# Mutating a nanobody against a DUF4426 protein

The target is a DUF4426 domain-containing protein from Gammaproteobacteria, possibly represented here by just one domain.

Target sequence: MNFAYRVFSAISLGLLLCFSAASQAQETPPVTATSKQFGNDTVHFSVLNTSFLTPQVARSYGIVRGKNKFLINVSVRRQSGPDNIALRATINGTQSDLIHRTPLDFREVIEQDAVYYIAEFAISNDERRDFRLQVNVDDKPSYDVQFIKMLYVDK

Starting nanobody: EVQLVESGGGLVQAGGSLRLSCAASGFTVRTSNMYWYRQAPGKEREWVAAISLDGLKTYADSVKGRFTISRDNSKNTVYLQMNSLKPEDTAVYYCNVQNFIGLNTRLDYWGQGTQVTVSS

Structure prediction before any mutation:
Amino acid sequence: MNFAYRVFSAISLGLLLCFSAASQAQETPPVTATSKQFGNDTVHFSVLNTSFLTPQVARSYGIVRGKNKFLINVSVRRQSGPDNIALRATINGTQSDLIHRTPLDFREVIEQDAVYYIAEFAISNDERRDFRLQVNVDDKPSYDVQFIKMLYVDK
Amino acid sequence: EVQLVESGGGLVQAGGSLRLSCAASGFTVRTSNMYWYRQAPGKEREWVAAISLDGLKTYADSVKGRFTISRDNSKNTVYLQMNSLKPEDTAVYYCNVQNFIGLNTRLDYWGQGTQVTVSS
């Protein structure tokens, strides 16, 4: 069974592509995942246009779908020997255009093998957005993540 | 078995047009997010266009205004209409489907690609 074609983990693809595109805003579809490694811990983050979620998936997570509505999804995973486990975290973040920096209001979503942190936001036009996250797990120092994403809306 | 088969590539003069087709089997295009990507020799694969399951169309800045994504649900086929072609559009073009089965879990399939060559 080809795992890459049946179940696509954003983790593996994001890691391989990050080294190639680290310095520039990348033109990407609304569904892209990226990660940053901190020792045995990896912070996974993605931004997507909610119009790409099925109504069923969106309802399952309490997400409002819309052509100008987006979510950011953050998770932390720890590699412990052969095991890769989800960690609970405290996430503080902001998103910014060239003019305003706005807090992201994250909520926790717990599933059997995963813990996600979801914040929803909207934009009015195609915009370049700067995201800054501070992720705290255990008593470790904050994992700091900054990335830039070009976001697209239907006009 | 999921399959995506691209066709319609070829050699074209700059300023010309081509229409790519992606025939899908094993799933329904109407309820799927469908994508076009391209990869030029020695470069990373890059996203070109997408159409959401609701029909929201999005484009990379480099092709906006020149390329149009569409689908024909009766033929289970996605199209990429490419107008005003430039030599920098030369690449292998890939069709892709990404369907969410959970927020972080997607079924993700690729076609084999079709070559587009734009001569100056």

Both chains are numbered sequentially, without an antibody numbering scheme. The target's site is largely hydrophobic: Phe52, Leu53 and Tyr61 lie near a proline-rich loop, with charged Arg65, Asp126 and Asp154 also within the nanobody's reach. All structures and binding effects described here are computed, and none has been measured.

## 1. Gly102 and Asp108

With phenylalanine in place of Gly102 and glutamate in place of Asp108, the variant ranks far lower than the starting design. In CDR3, Gly102 grazes target Val57 and Tyr61, while Asp108 rests against target Phe8. The variant has no reliable pose. An aromatic ring may crowd the glycine's position, but either mutation could be responsible.

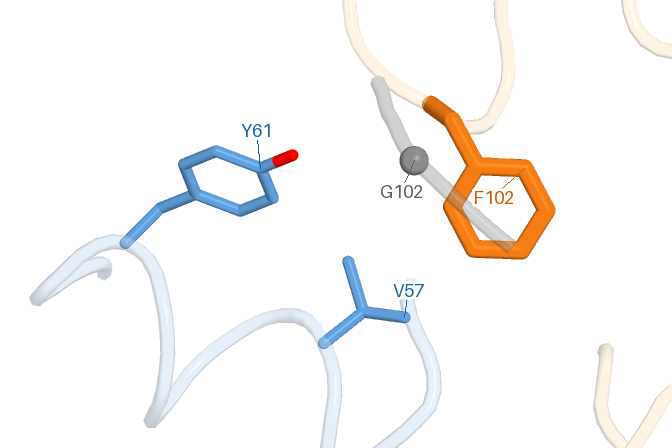
Phenylalanine in place of Gly102 beside target Val57 and Tyr61, with the old residue gray, the new orange and the target blue. Each close-up shows one of several predicted models, with close polar atoms joined by dashes; the text counts only contacts that most of the models share.

## 2. Asp108

Asparagine in place of Asp108 is predicted to bind much more weakly, with no dependable pose. The amide keeps aspartate's shape but removes its charge. Aspartate's contact with target Phe8 does not explain so large a loss.

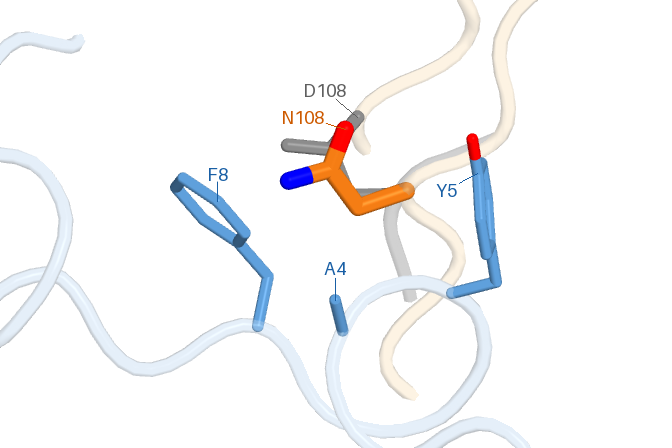
Asparagine in place of Asp108, overlaid on the earlier pose near target Ala4, Tyr5 and Phe8.

## 3. Ile51

Phenylalanine in place of Ile51 is far inferior by the score. This CDR2 residue only brushes target Phe52, and the variant cannot be placed with confidence. Position 51 usually faces into a nanobody, so the ring may disturb the loop's support.

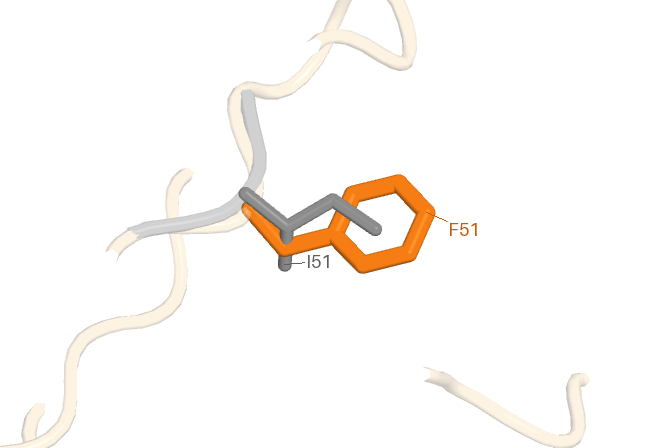
Phenylalanine in place of Ile51, overlaid on the earlier pose, with no target residue close enough to draw.

## 4. Tyr35

Leucine in place of Tyr35 leaves the ranking essentially unchanged. The tyrosine lies against target Pro29 and Phe52, whereas leucine meets Pro30. One nonpolar contact seems to substitute for another, and the starting design is kept.

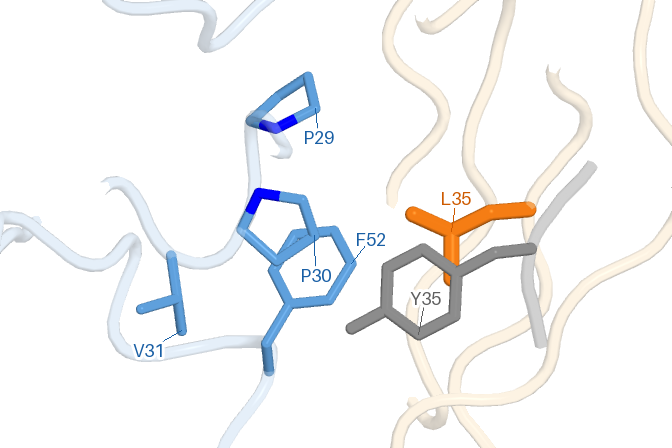
Leucine in place of Tyr35, with target Pro29, Pro30, Val31 and Phe52.

## 5. Tyr35, Leu103 and Asn104

Isoleucine in place of Tyr35, with valine in place of both Leu103 and Asn104, ranks far lower and yields no trustworthy pose. In CDR3, Leu103 nestles among target Leu53, Tyr61, Ile63 and Ile118, while Asn104 hydrogen-bonds to target Asn73 and touches Tyr116. Valine has less reach than leucine and no side-chain hydrogen bonds, though the three effects cannot be separated.

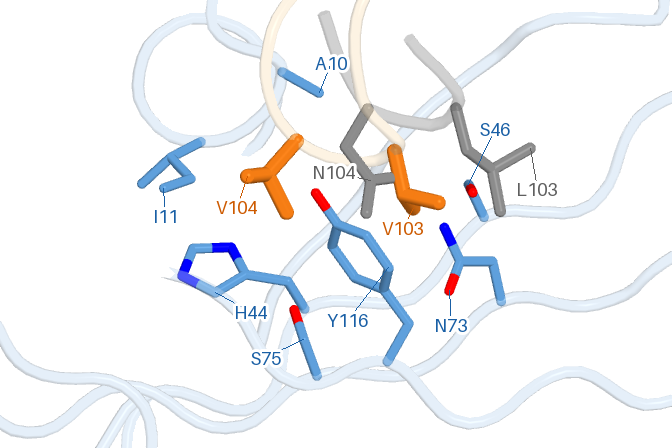
Valine in place of Leu103 and Asn104, overlaid on the earlier pose near target residues including Asn73 and Tyr116.

## 6. Thr58 and Ile101

Isoleucine in place of Thr58, together with valine in place of Ile101, is predicted to bind more tightly. In CDR2, threonine touches only target Tyr152, while isoleucine also reaches Pro29 and Phe52. Either residue at 101 merely skims target Val57. The pose shifts, and binder Tyr35 gains target Pro30. A larger nonpolar side chain plausibly suits the rings around position 58, although neither mutation is tested alone. This variant becomes the best design so far.

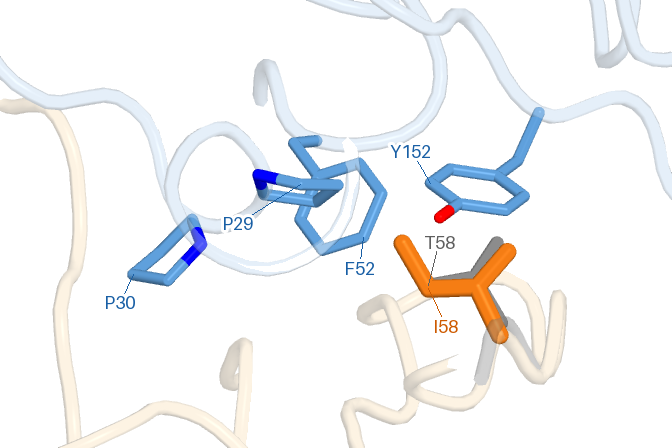
Isoleucine in place of Thr58, with target Pro29, Pro30, Phe52 and Tyr152.

## 7. Leu56

Arginine in place of Leu56 is inferior by the score to the best design so far. It keeps this CDR2 position's contact with target Asp154 and adds a salt bridge to it, while the pose shifts. The bridge may not repay the cost of shedding water and ordering a long side chain.

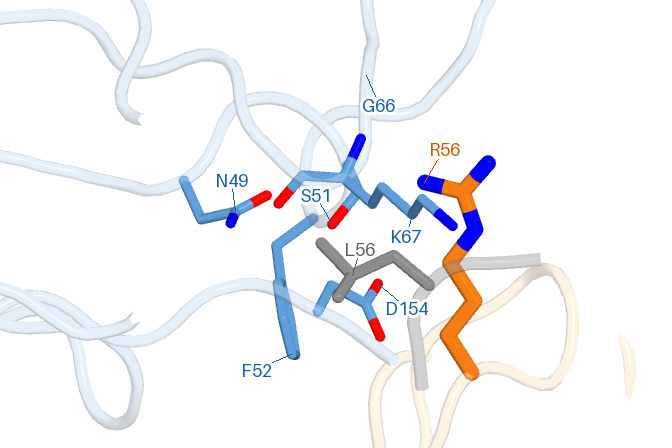
Arginine in place of Leu56, among target residues including Lys67 and Asp154.

## 8. Leu53

Histidine in place of Leu53 ranks far lower, and its pose is uncertain. The binder's leucine sits against target Thr54, where a rigid, polar ring may fit poorly.

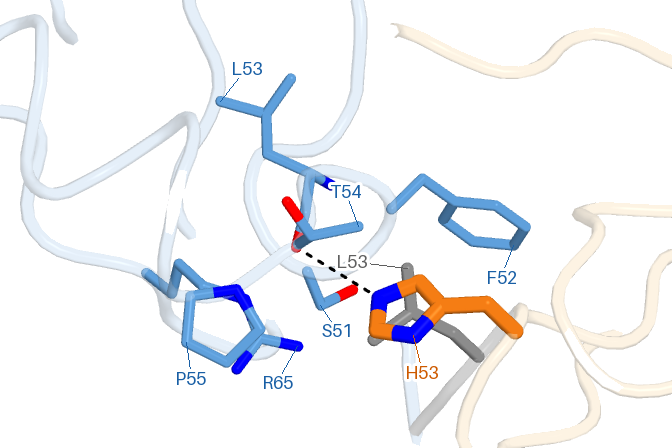
Histidine in place of binder Leu53, near target residues including Phe52, Thr54 and Arg65.

## 9. Asn33

With aspartate in place of Asn33, predicted binding is much weaker and no credible pose emerges. This CDR1 asparagine lies against target Phe52 and hydrogen-bonds to its backbone. Aspartate lacks the amide donor and brings charge beside an aromatic ring, both plausible penalties.

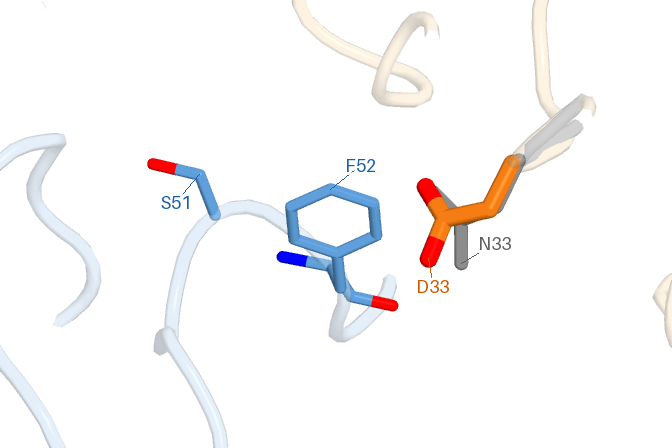
Aspartate in place of Asn33, overlaid on the earlier pose beside target Ser51 and Phe52.

## 10. Leu56, Gln98 and Val101

Valine in place of Leu56, with isoleucine in place of both Gln98 and Val101, ranks lower. Valine keeps target Asp154 and adds Ser51 and Lys67. Ile98 grazes target Thr28, where glutamine has no lasting contact, and position 101 still skims Val57. In the shifted pose, binder Leu53 gains target Pro55 and binder Ile58 gains Val153. These added contacts do not explain the decline.

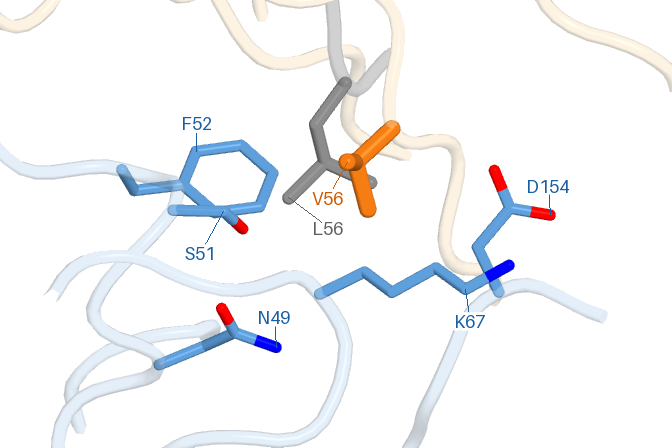
Valine in place of Leu56, among target residues including Ser51, Lys67 and Asp154.

## 11. Leu53

Methionine in place of Leu53 is predicted to bind more weakly. Contact with target Thr54 survives in a shifted pose. The loss is smaller than with histidine, suggesting that nonpolar character helps and leucine's branched shape fits better still.

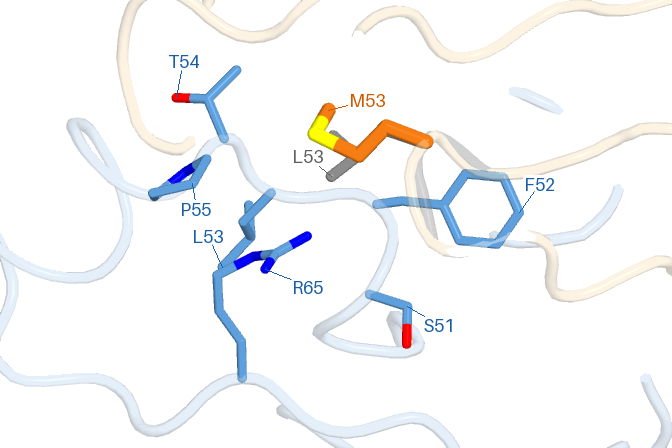
Methionine in place of binder Leu53 near target Phe52, Thr54 and Pro55, with the old binder overlaid on the new pose.

## 12. Asp54 and Gly102

Serine in place of Asp54 plus isoleucine in place of Gly102 is far inferior by the score, leaving the pose unresolved. Serine cannot make aspartate's salt bridge from CDR2 to target Arg65, and isoleucine adds bulk near target Val57 and Tyr61. Either could account for the loss.

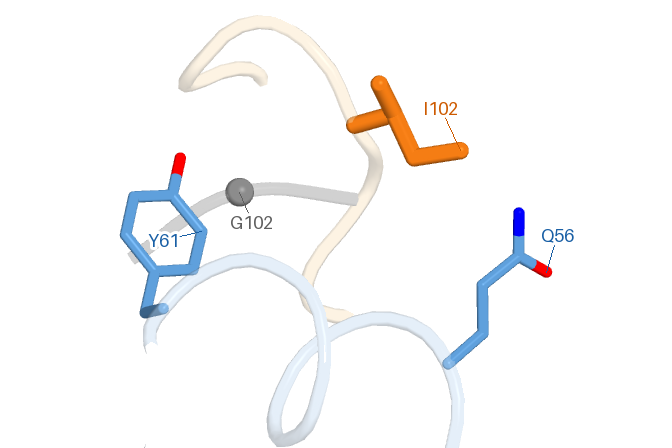
Isoleucine in place of Gly102, overlaid on the earlier pose near target Gln56 and Tyr61.

## 13. Leu53, Ile58 and Phe100

The variant with glutamate in place of Leu53, valine in place of Ile58 and histidine in place of Phe100 ranks far lower, without a convincing pose. The original residues touch target Thr54, the rings around Tyr152, and a patch of Val31, Leu48, Phe52 and Leu53, respectively. Each replacement is smaller or more polar, so lost hydrophobic packing is a likely cause.

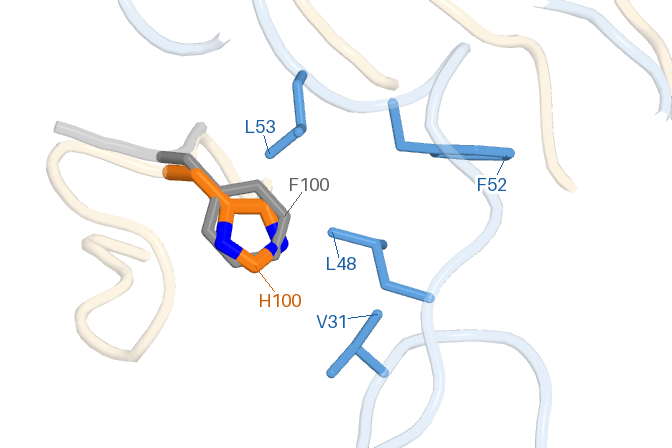
Histidine in place of Phe100, overlaid on the earlier pose with target Val31, Leu48, Phe52 and Leu53.

## 14. Arg106

Isoleucine in place of Arg106 scores about level with the best design so far. This CDR3 position trades contact with target Val31 for Phe8, apparently an even exchange. Arginine stays.

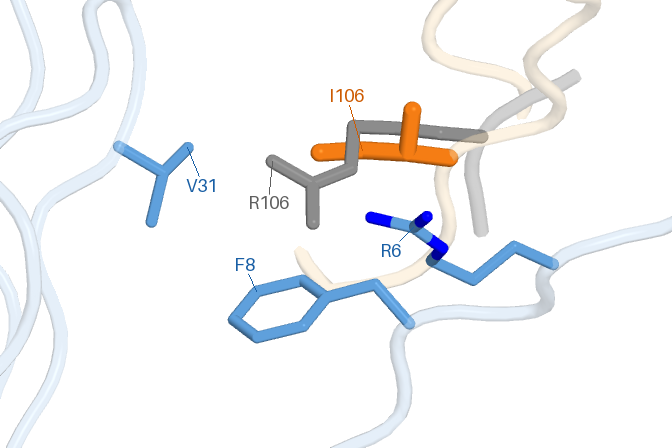
Isoleucine in place of Arg106 near target Arg6, Phe8 and Val31, with the old binder overlaid on the new pose.

## 15. Leu56 and Phe100

Arginine in place of Leu56 combined with leucine in place of Phe100 is predicted to bind far more weakly, and no firm pose is found. Arginine alone, beside target Asp154, costs less. That implicates the loss of Phe100, whose ring probably covers the patch around target Leu48 and Phe52 better than leucine can.

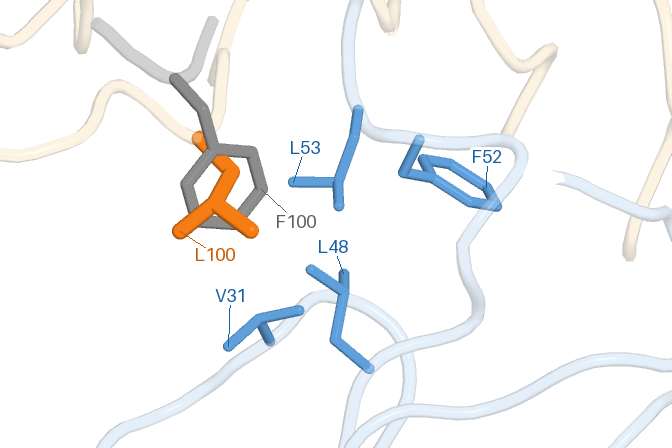
Leucine in place of Phe100, overlaid on the earlier pose with target Val31, Leu48, Phe52 and Leu53.

## 16. Ser52

Asparagine in place of Ser52 is superior by the score. As the pose shifts, this CDR2 position keeps its contact with target Phe52 and gains hydrogen bonds to the backbone and side chain of target Ser51. The longer amide appears to reach partners that serine cannot. The mutation joins the best design so far.

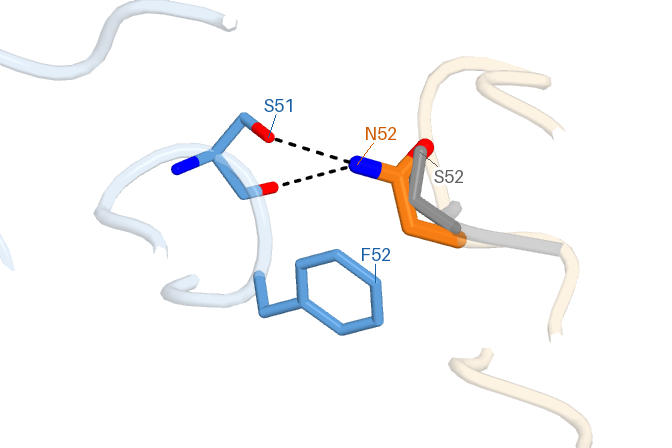
Asparagine in place of binder Ser52 beside target Ser51 and Phe52, with the old binder overlaid on the new pose.

## 17. Gly102, Arg106 and Leu107

With serine in place of Gly102, isoleucine in place of Arg106 and phenylalanine in place of Leu107, the variant ranks higher. Serine, like glycine, grazes target Val57 and Tyr61. Position 106 moves from brushing target Val31 and Ala33 to brushing Phe8. Phe107 settles against target Phe8, whereas leucine has no steady contact. The pose shifts, and binder Asn104 loses its hydrogen bond to target Asn73. Aromatic packing may outweigh that loss, but its contribution is not isolated. All three mutations are kept.

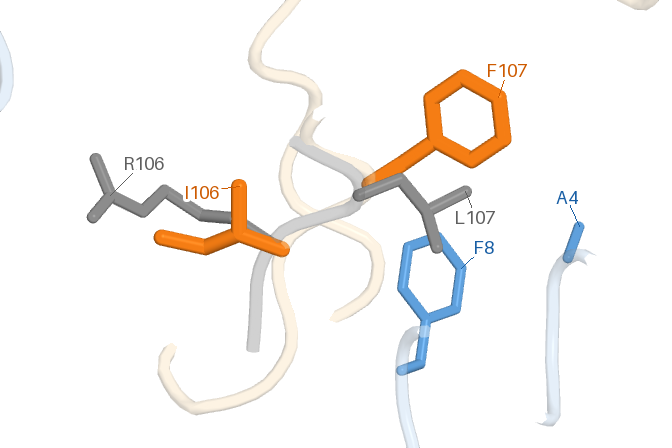
Isoleucine in place of Arg106 and phenylalanine in place of Leu107 near target Ala4 and Phe8, with the old binder overlaid on the new pose.

## The resulting design

Variant 17 is the best overall, ranking far higher than the start with a confidently predicted interface. Its new residues are Asn52, Ile58, Val101, Ser102, Ile106 and Phe107.

Final sequence: EVQLVESGGGLVQAGGSLRLSCAASGFTVRTSNMYWYRQAPGKEREWVAAINLDGLKIYADSVKGRFTISRDNSKNTVYLQMNSLKPEDTAVYYCNVQNFVSLNTIFDYWGQGTQVTVSS

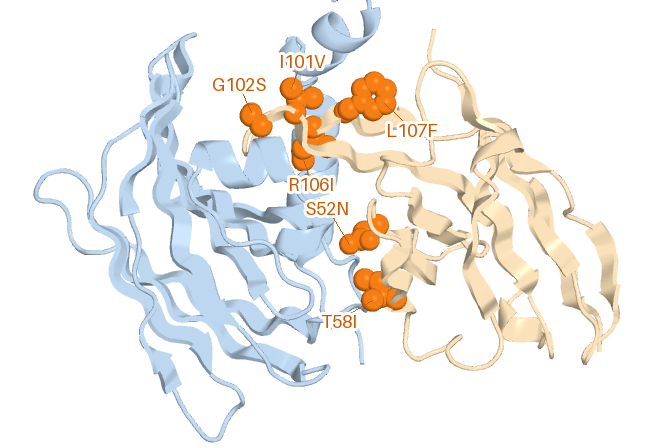
The final complex, with the target pale blue, the binder pale orange and mutated side chains as orange spheres.

## What the target wants from a binder

The predictions favor surrounding target Phe52 with nonpolar contacts and well-placed amides. Binder Asn33 and Asn52 hydrogen-bond to target Phe52 and Ser51, respectively, and leucine is the preferred residue tried at binder positions 53 and 56. Binder Trp47 and Ile58 cover the target's proline-rich loop and Tyr152, with tyrosine or leucine tolerated at 35.

In CDR3, the favored design has aromatic Phe100 against target Leu48 and Leu53, Leu103 in the hydrophobic cluster around target Tyr61, and Val101, Thr105 and Phe107 against target Phe8. Binder Asp54 and Lys64 keep salt bridges to target Arg65 and Asp126.

The predictions argue against aspartate at binder position 33, phenylalanine at 51, histidine or methionine at 53, arginine at 56 and asparagine at 108. Bulk at 102 and replacements for Phe100 also look unfavorable, though they appear only alongside other mutations.